# Fitting a minibinder around an isoleucine and its charged neighbors

An isoleucine sat at the heart of this binding site, offering its side chain for packing and its backbone for hydrogen bonding, with an arginine on one side and a lysine on the other. It belonged to the target, an AMP-binding enzyme C-terminal domain-containing protein from Actinomycetota. All structures and outcomes described here were computed, and none was measured in an experiment.

Target sequence: MVQDRGLCSLDEEGRVTYHGRIKDMLKVGGENVAAVEIEGFLSHHPAIQLAQVVSAPDNKYVEVPAAFIQLKEGMSSTENEIIEFCKGQLSSFKIPRYVRFVTEWPMSATKIQKIRLREQIAAEIRG

Starting minibinder, 87 residues: SRAEAEARLRRHLALLREYKRHLRALGSPEGERAVDRFRERYERLFERSAGLPPKEREDASYDLMSEAEDALEAAAEEAAERLRRAQ

This is the structural model for those sequences.
């Protein structure tokens, strides 16, 4: 049986456990992180209308969280302010390393295309 | 550009292979076949879309991958549920 670092695990009795969706799970320095946990926390920020969290590549941690944020109308914030909002509340490996503000989401007919956000941040980092 | 489209193809095929590995680990041959069908659809789209404006080609590729992720994640959840009941 193939062991997977975040999506499946094998217990002592040989049973396979599925831990989550590929598109919604990050592997940050060996730690499994559910994107929805970070998104849910960010939803409590008074300036944020919607947050989408994706993995970004990192030489040290393999993946780190990147948060794409739509602000509420008339509100403003900065990358550092969002990161500071997370400190002391989220474990360090769950704190976004990149924050990007969006005014329009990449959409398929019915939903936000996280794959495009992942590709966008990856391309930005590679340069 | 052509190089960007080919790089995108490689990345998306790699993602489909990752889904197949997970569905195999979950004991879902029907899920594995679904991955193969999405791969075939993607490869046909890549060939047939070569004459489209680059943005339209890109959009079509991502639309198909969004559909694939939704379907394959649902298949993985179903397979995991079946294993929990059997274990």
């Amino acid at each position: 049986m193939v062991q997977d670092r975040g999506l499946c695990s094998l217990d002592e009795e040989g049973r396979v456990t599925y831990h989550g969706r590929i598109k919604d799970m990050l592997k940050v320095g060996g730690e499994n992180v559910a994107a929805v946990e970070i998104e849910g926390f960010l939803s409590h920020h008074p300036a944020i209308q919607l947050a989408q969290v994706v993995s970004a590549p990192d030489n040290k941690y393999v993946e780190v969280p990147a948060a794409f944020i739509q602000l509420k109308e008339g509100m403003s914030s900065t990358e550092n302010e969002i990161i500071e909002f997370c400190k002391g509340q989220l474990s360090s490996f769950k704190i976004p390393r990149y924050v990007r503000f969006v005014t329009e989401w990449p959409m398929s007919a019915t939903k936000i295309q996280k794959i495009r956000l992942r590709e966008q941040i990856a391309a930005e980092i590679r340069g | 550009s052509r190089a960007e489209a080919e790089a995108r193809l490689r990345r998306h095929l790699a993602l489909l292979r990752e889904y197949k590995r997970h569905l195999r680990a979950l004991g879902s041959p029907e899920g594995e076949r679904a991955v193969d069908r999405f791969r075939e659809r993607y490869e046909r789209l890549f060939e047939r879309s070569a004459g489209l404006p680059p943005k339209e080609r890109e959009d079509a590729s991502y639309d198909l991958m969004s559909e694939a992720e939704d379907a394959l994640e649902a298949a993985a959840e179903e397979a995991a549920e079946r294993l929990r009941r059997a274990q």

The binder approached that isoleucine, the target's I22, with helices 1 and 3. Helix 3 also laid Y62 and M65 against the target's I115 and presented a row of acidic side chains to the target's R116, R118, K111, K23 and R21. Each variant below was made by replacing binder residues in the working design, meaning the best design up to that point.

## The ends and middle of helix 3

The first variant combined D59I, A80L and L83F in helix 3, and it ranked lower than the starting design. D59 had formed a salt bridge with the target's R116, while at the other end of the helix A80 and L83 had rested on the target's Y18 and V16. The variant could not be placed reliably, so its contacts were unknown. Isoleucine could not supply the salt bridge, and the larger side chains may also have caused crowding.

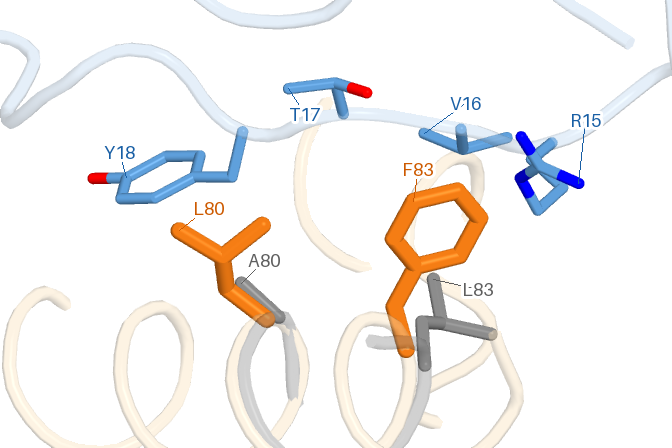
A80L and L83F laid onto the earlier pose, with old side chains in gray, new ones in orange and target residues R15, V16, T17 and Y18 in blue. In every panel, a dashed line is a polar contact in that particular model; the discussion ignores those that don't recur across predictions.

With E58K, D59K and L83M, predicted binding was reduced. E58 had only grazed the target's R116, D59 had paired with it, and L83 had touched the target's V16. No dependable pose emerged. Placing lysines beside an arginine plausibly turned attraction into repulsion, although the flexible methionine could have contributed too.

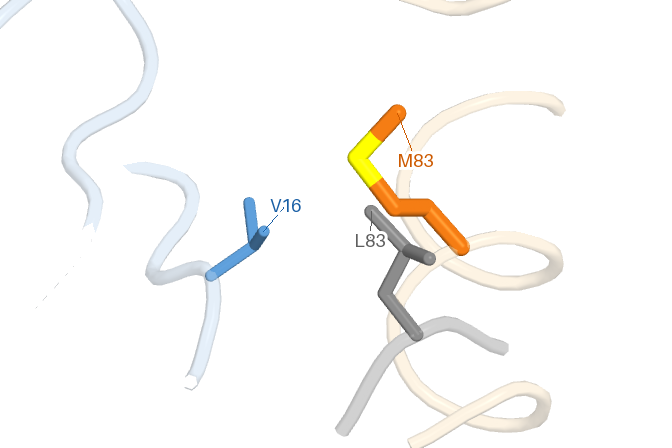
L83M beside the target's V16.

Y19W in helix 1, together with E69M and E73Q in helix 3, ranked far worse. Y19 had packed against the target's I22, and E69 had formed a salt bridge with its R118. E73 had lain along the target's R21, I22 and K23, hydrogen bonding to its Y18 and to the backbone of I22 and K23. The new arrangement was uncertain, but removing negative charge from a basic site and enlarging a central ring were both possible causes.

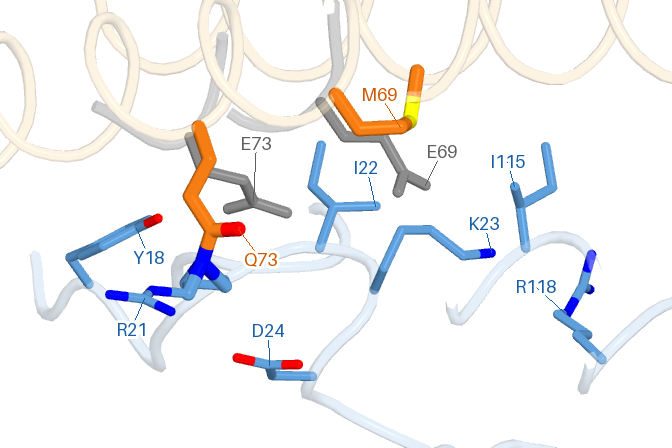
E73Q and E69M with target residues Y18, R21, I22, K23, D24, I115 and R118.

## The target's strands and the basic patch

A25Y, alone in helix 1, left predicted binding essentially unchanged. Alanine had scarcely reached the target's V2 and V16, whereas tyrosine settled against its strand residues C8 and V16. Meanwhile the binder's H22 stopped packing against the target's D4. The gain and loss may have offset each other, and the replacement was not kept.

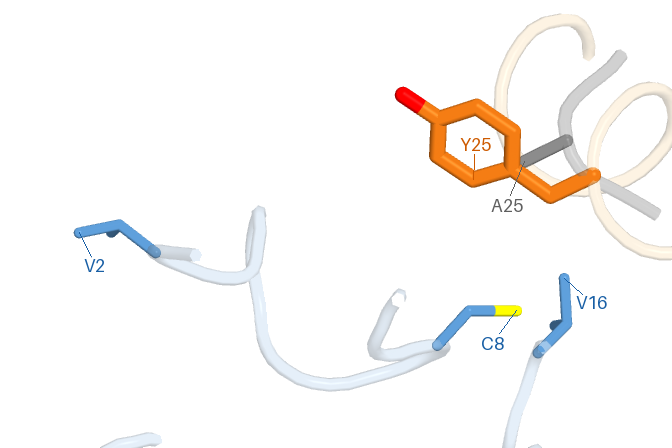
A25Y near the target's V2, C8 and V16.

The helix 3 combination of M65A, E69L and A76K was far inferior by the score. M65 had covered the target's I115, E69 had paired with its R118, and A76 had sat against its Y18. Without a trustworthy pose, the explanation rested on chemistry: alanine offered less nonpolar surface, leucine could not form a salt bridge, and lysine brought length and positive charge toward a basic surface.

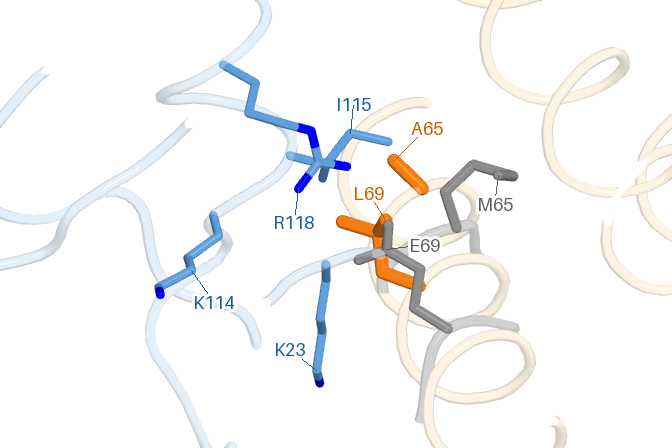
E69L and M65A overlaid on the earlier pose, with target residues K23, K114, I115 and R118.

Pairing R11G in helix 1 with E77Q in helix 3 gave a variant that ranked lower. Both original residues had made salt bridges, R11 with the target's E119 and E77 with its R21. The new contacts could not be established. Both charges were gone, and glycine, with its flexible backbone, may also have loosened helix 1.

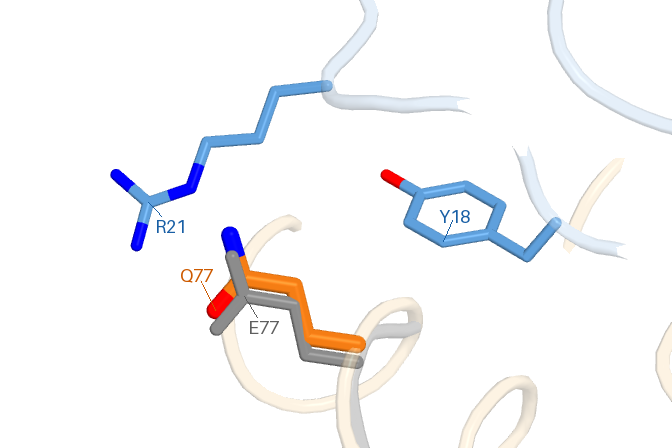
E77Q laid onto the earlier pose beside the target's Y18 and R21.

L26R and E77A together were expected to reduce affinity sharply. L26, in helix 1, had nestled against the target's C8 and Y18, a largely nonpolar spot that seemed ill suited to arginine. Alanine at 77 gave up the pairing with the target's R21 and offered little packing in return. The pose was unresolved, and neither replacement could be singled out.

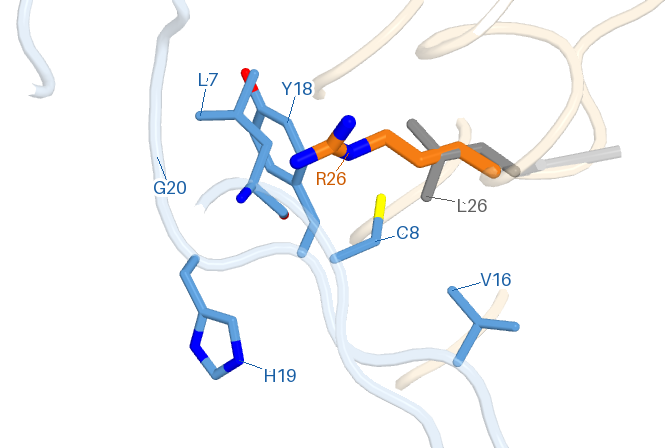
L26R superimposed on the earlier pose among target residues L7, C8, V16, Y18, H19 and G20.

A variant carrying E18R, D63Q and D70Y ranked worse. E18 in helix 1 had touched the target's I22. In helix 3, D63 had hydrogen bonded to the target's Q113, and D70 had formed salt bridges with its K23 and K111. No reliable complex was predicted, perhaps because every replacement made the binder less negative opposite a positive surface.

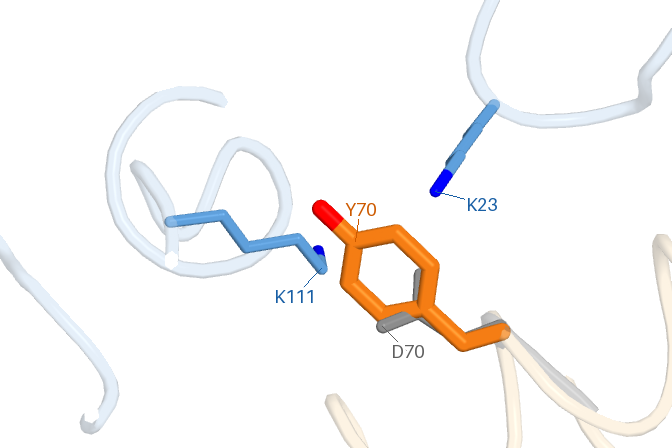
D70Y placed on the earlier pose with the target's K23 and K111.

H22F in helix 1 and L83R in helix 3 reduced predicted binding. H22 had hydrogen bonded to the target's D4 and packed against its D4, L7 and I22, while L83 had leaned on its V16. The variant's position remained in doubt. Phenylalanine kept a ring but lacked the polar atoms for that bond, and arginine was probably a poorer partner for valine. The starting sequence was still the working design.

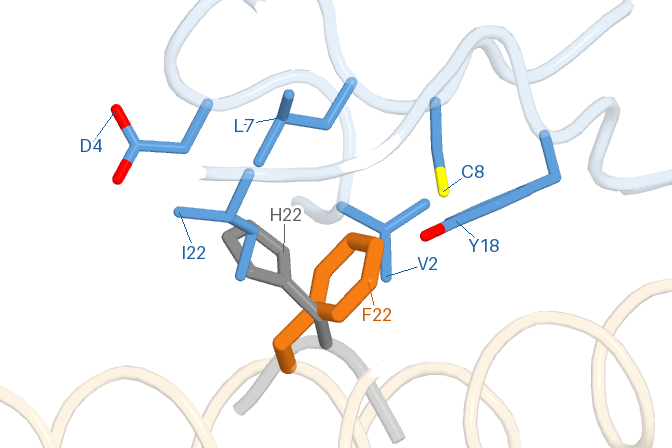
H22F among the target's V2, D4, L7, C8, Y18 and I22.

## The Q113 loop and the helix beside it

S66T, in the middle of helix 3, ranked higher. Serine had hydrogen bonded to the target's Q113. Threonine preserved that bond and added packing against S108 and K111 in the same target loop, and farther away the binder's Q87 gained packing against the target's V16. The extra methyl group probably filled a little space while the hydroxyl kept its job. S66T entered the working design.

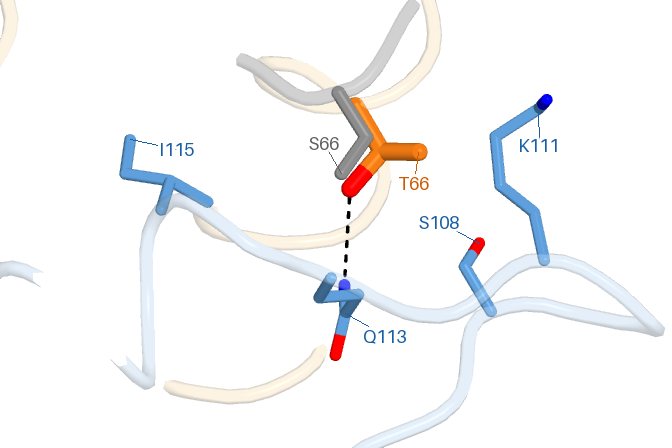
S66T with target residues S108, K111, Q113 and I115.

Against this new working design, R11K, E18L and L83F ranked far lower. R11 had packed and paired with the target's E119, E18 now only brushed its I22, and L83 touched its V16. There was no credible pose to inspect. Lysine retained the charge but may have missed arginine's reach and broad bonding group. L83F had also appeared in an earlier unfavorable combination, but never alone.

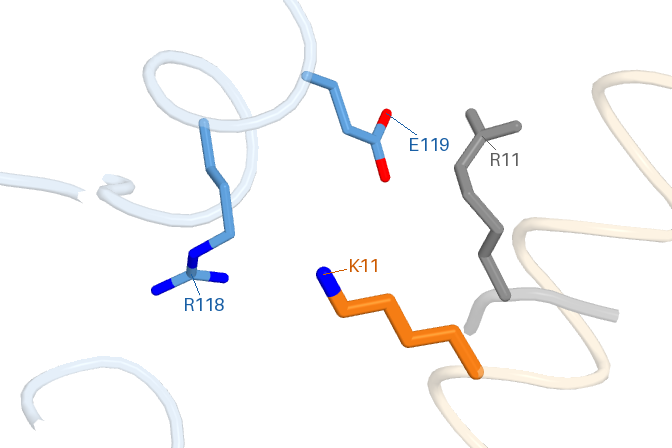
R11K near the target's R118 and E119.

The single replacement D59W greatly reduced predicted binding. The aspartate, early in helix 3, had held a salt bridge to the target's R116, and with tryptophan there the binder could not be positioned with confidence. Here the effect belonged to one position. Loss of the negative charge was a likely reason, consistent with the earlier variants containing isoleucine or lysine at 59.

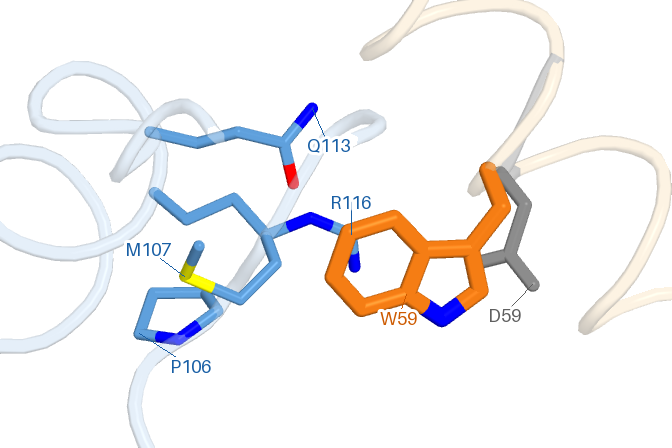
D59W overlaid on the earlier pose, with target residues P106, M107, Q113 and R116.

## Helix 2 and the central face of helix 3

P29E in helix 2 ranked about level with the working design. Neither proline nor glutamate made a lasting contact with the target, which fitted the outcome. The binder's Q87 lost its packing against the target's V16 at no evident cost, and the variant was set aside.

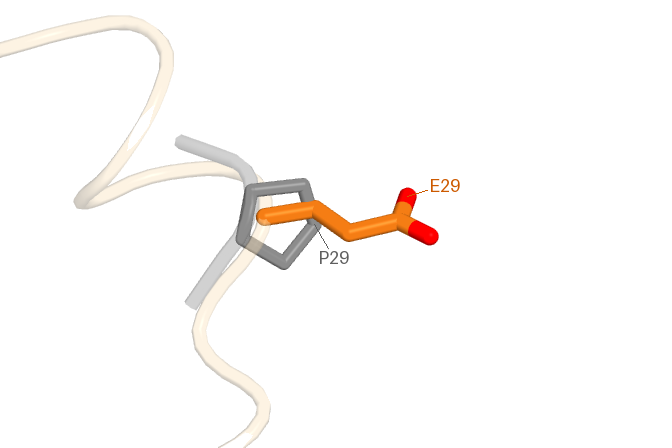
P29E, with no target residue close enough to be drawn.

E73D and E77I, a turn apart in helix 3, were expected to enhance affinity greatly. E73 had packed against the target's R21 and I22 and hydrogen bonded to the backbone of its I22 and K23. The shorter aspartate kept the packing and the I22 bond, and in this model met K23 through a salt bridge instead. Isoleucine at 77 surrendered the salt bridge to the target's R21 but lay against its G20 and R21.

Elsewhere, the binder's T66 gained packing against the target's Q113, and A76 against the target's I22. Shorter side chains may have let the helix seat more snugly, with isoleucine supplying nonpolar bulk that glutamine and alanine at 77 had lacked. The credit could not be divided, and both replacements were carried forward.

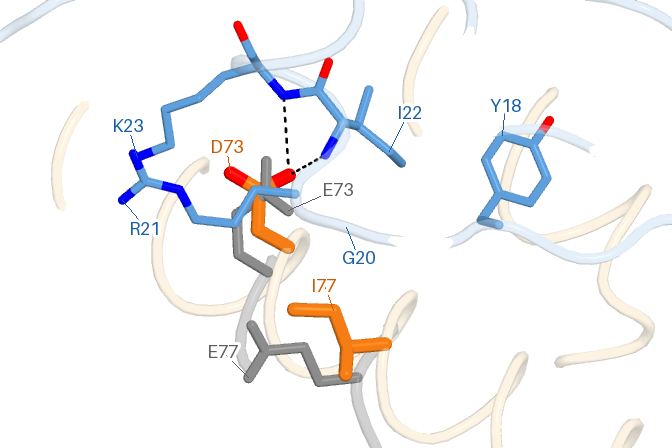
E73D and E77I with the target's Y18, G20, R21, I22 and K23.

The combination of E18L, D63E and T66I ranked far worse. In the updated working design, E18 had formed a salt bridge with the target's R5, and D63 had hydrogen bonded to its S108. T66 had fitted against the target's S108, K111 and Q113, bonding to the last. The variant had no settled pose. Leucine removed a charge, glutamate lengthened a side chain, and isoleucine lacked the hydroxyl shared by serine and threonine, any of which could have mattered.

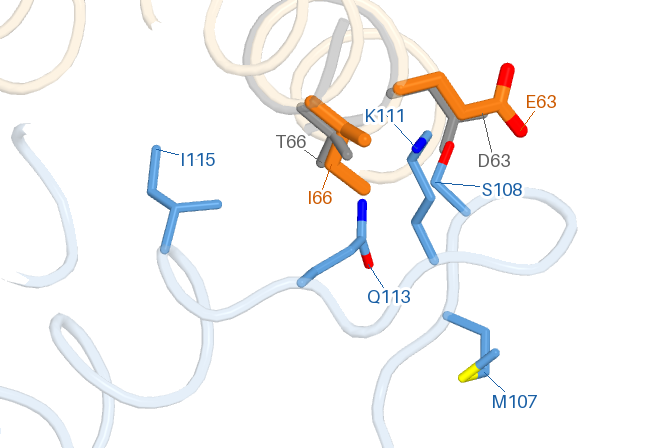
T66I and D63E laid onto the earlier pose near target residues M107, S108, K111, Q113 and I115.

## Helix 1 and the rim of the interface

L9K and L15T in helix 1, joined by P29E in helix 2, proved superior by the score. Positions 9 and 29 had no persistent target contact before or after. L15 had packed against the target's I115, whereas threonine only skimmed its R118. The binder's H12 and A80 also lost their packing against the target's I115 and Y18, respectively.

These contacts did not explain the gain. P29E had been neutral alone in an earlier working design, which hinted at a role for the helix 1 replacements without establishing it. All three joined the working design.

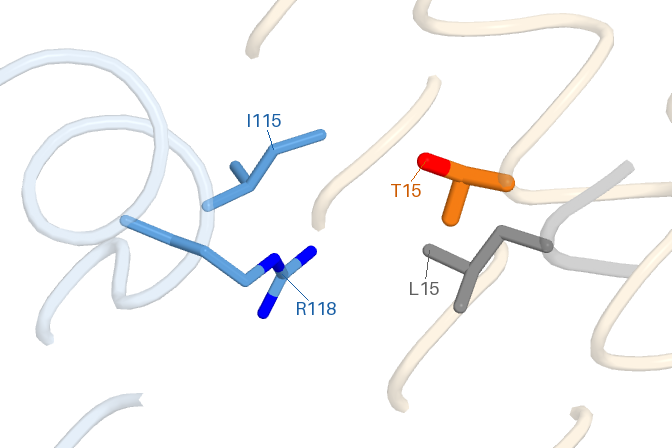
L15T beside the target's I115 and R118.

With H12W in helix 1 and A76M in helix 3, predicted binding was greatly reduced. Tryptophan kept histidine's hydrogen bond to the target's E119 and added packing against its I115 and E119. A76 had touched the target's I22, but methionine met its L7 instead, and the pose shifted.

The binder's R11 lost packing against the target's E119 and came near its like-charged R126. E58 lost a salt bridge to the target's R116, and Y62 a hydrogen bond to its E119. New links from D63 to the target's Q113 and from D70 to its K23 evidently did not compensate. The added bulk may have pushed the binder out of a better fit.

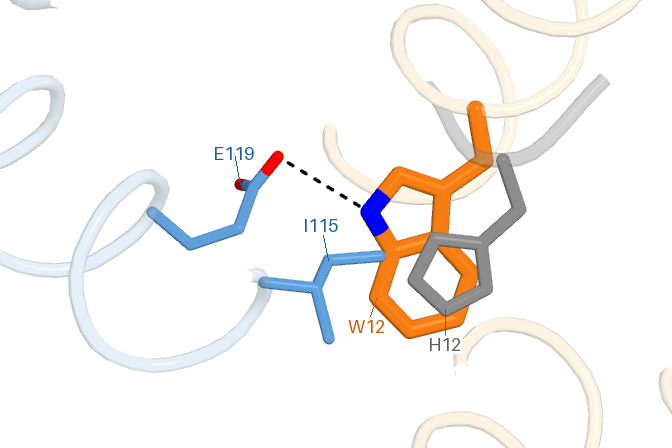
H12W with the target's I115 and E119.

D59W and R84F, at opposite ends of helix 3, ranked far lower. Tryptophan made only glancing contact with the target's R116, where aspartate had formed a salt bridge. R84 had had no regular partner on the target, while phenylalanine reached its V16, and the binder's D70 gained a salt bridge to the target's K23. Since D59W alone had been very unfavorable earlier, it was the likelier cause.

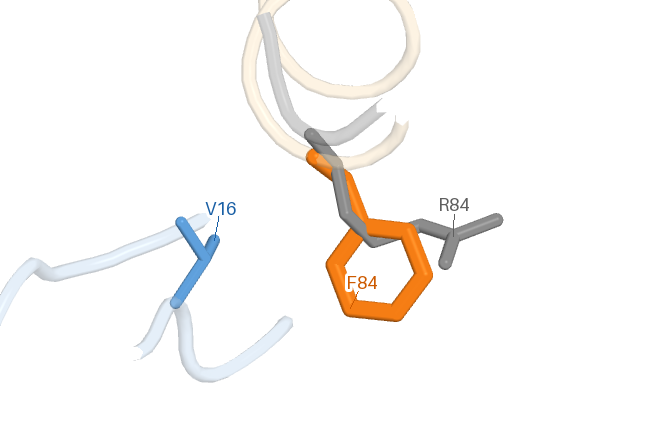
R84F next to the target's V16.

A25I in helix 1 was far inferior by the score. Neither alanine nor isoleucine held a steady contact with the target, so local contacts gave no explanation, and the earlier tolerance of tyrosine argued against size alone. Elsewhere, E58 lost its salt bridge to the target's R116 and R11 approached its R126, although D63 and D70 gained links to its Q113 and K23. An indirect change in how the helices sat was possible, and the replacement was not kept.

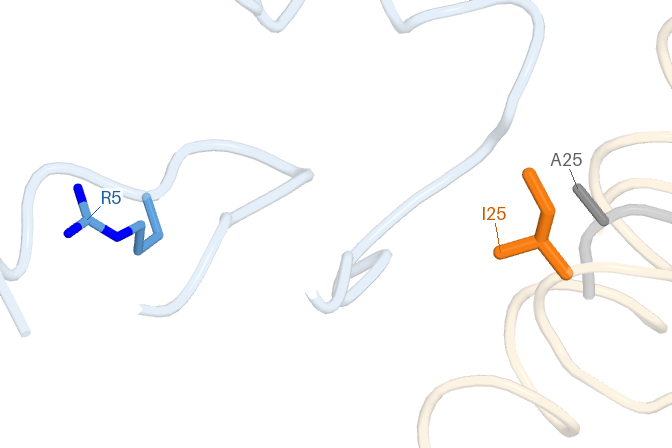
A25I with the target's R5.

## The interface as a whole

The best design overall carried L9K, L15T, P29E, S66T, E73D and E77I. It ranked far higher than the starting design, and its interface was predicted with confidence.

Final sequence: SRAEAEARKRRHLATLREYKRHLRALGSEEGERAVDRFRERYERLFERSAGLPPKEREDASYDLMTEAEDALDAAAIEAAERLRRAQ

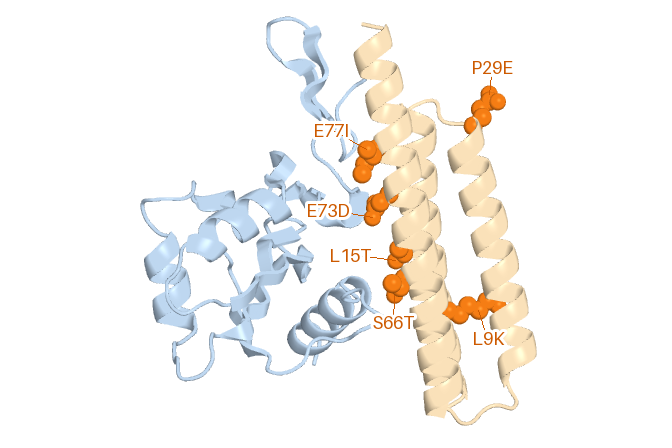
The whole final complex, with the target in pale blue, the binder in pale orange and side chains that differ from the start as orange spheres.

The predictions favored an acidic helix 3 laid along the target's basic residues. The binder's E58 and D59 paired with the target's R116, E69 with its R118, D70 with its K111, and D73 with its K23. The evidence was most direct for D59, since the other acids were replaced only in combinations. At the target's E119 the polarity reversed, with the binder's R11 supplying a positive charge and H12 and Y62 supplying hydrogen bonds.

Among those charges, the favored design covered the target's I22 with Y19, H22 and a small A76, and its I115 with Y62 and M65. Threonine at binder position 66 suited the target's Q113 loop, combining a hydroxyl with a little packing. Along the target's G20 to K23, the predictions preferred a short acid at 73 together with a branched nonpolar residue at 77.

They disfavored tryptophan at 59, isoleucine at 25, combined bulk at 12 and 76, and combinations that stripped the acids from 59, 69, 70 or 73. Extra aromatic contact with the target's strands came with no net gain. What this target rewarded in the models was matched charges, covered isoleucines and compact side chains in the middle of helix 3.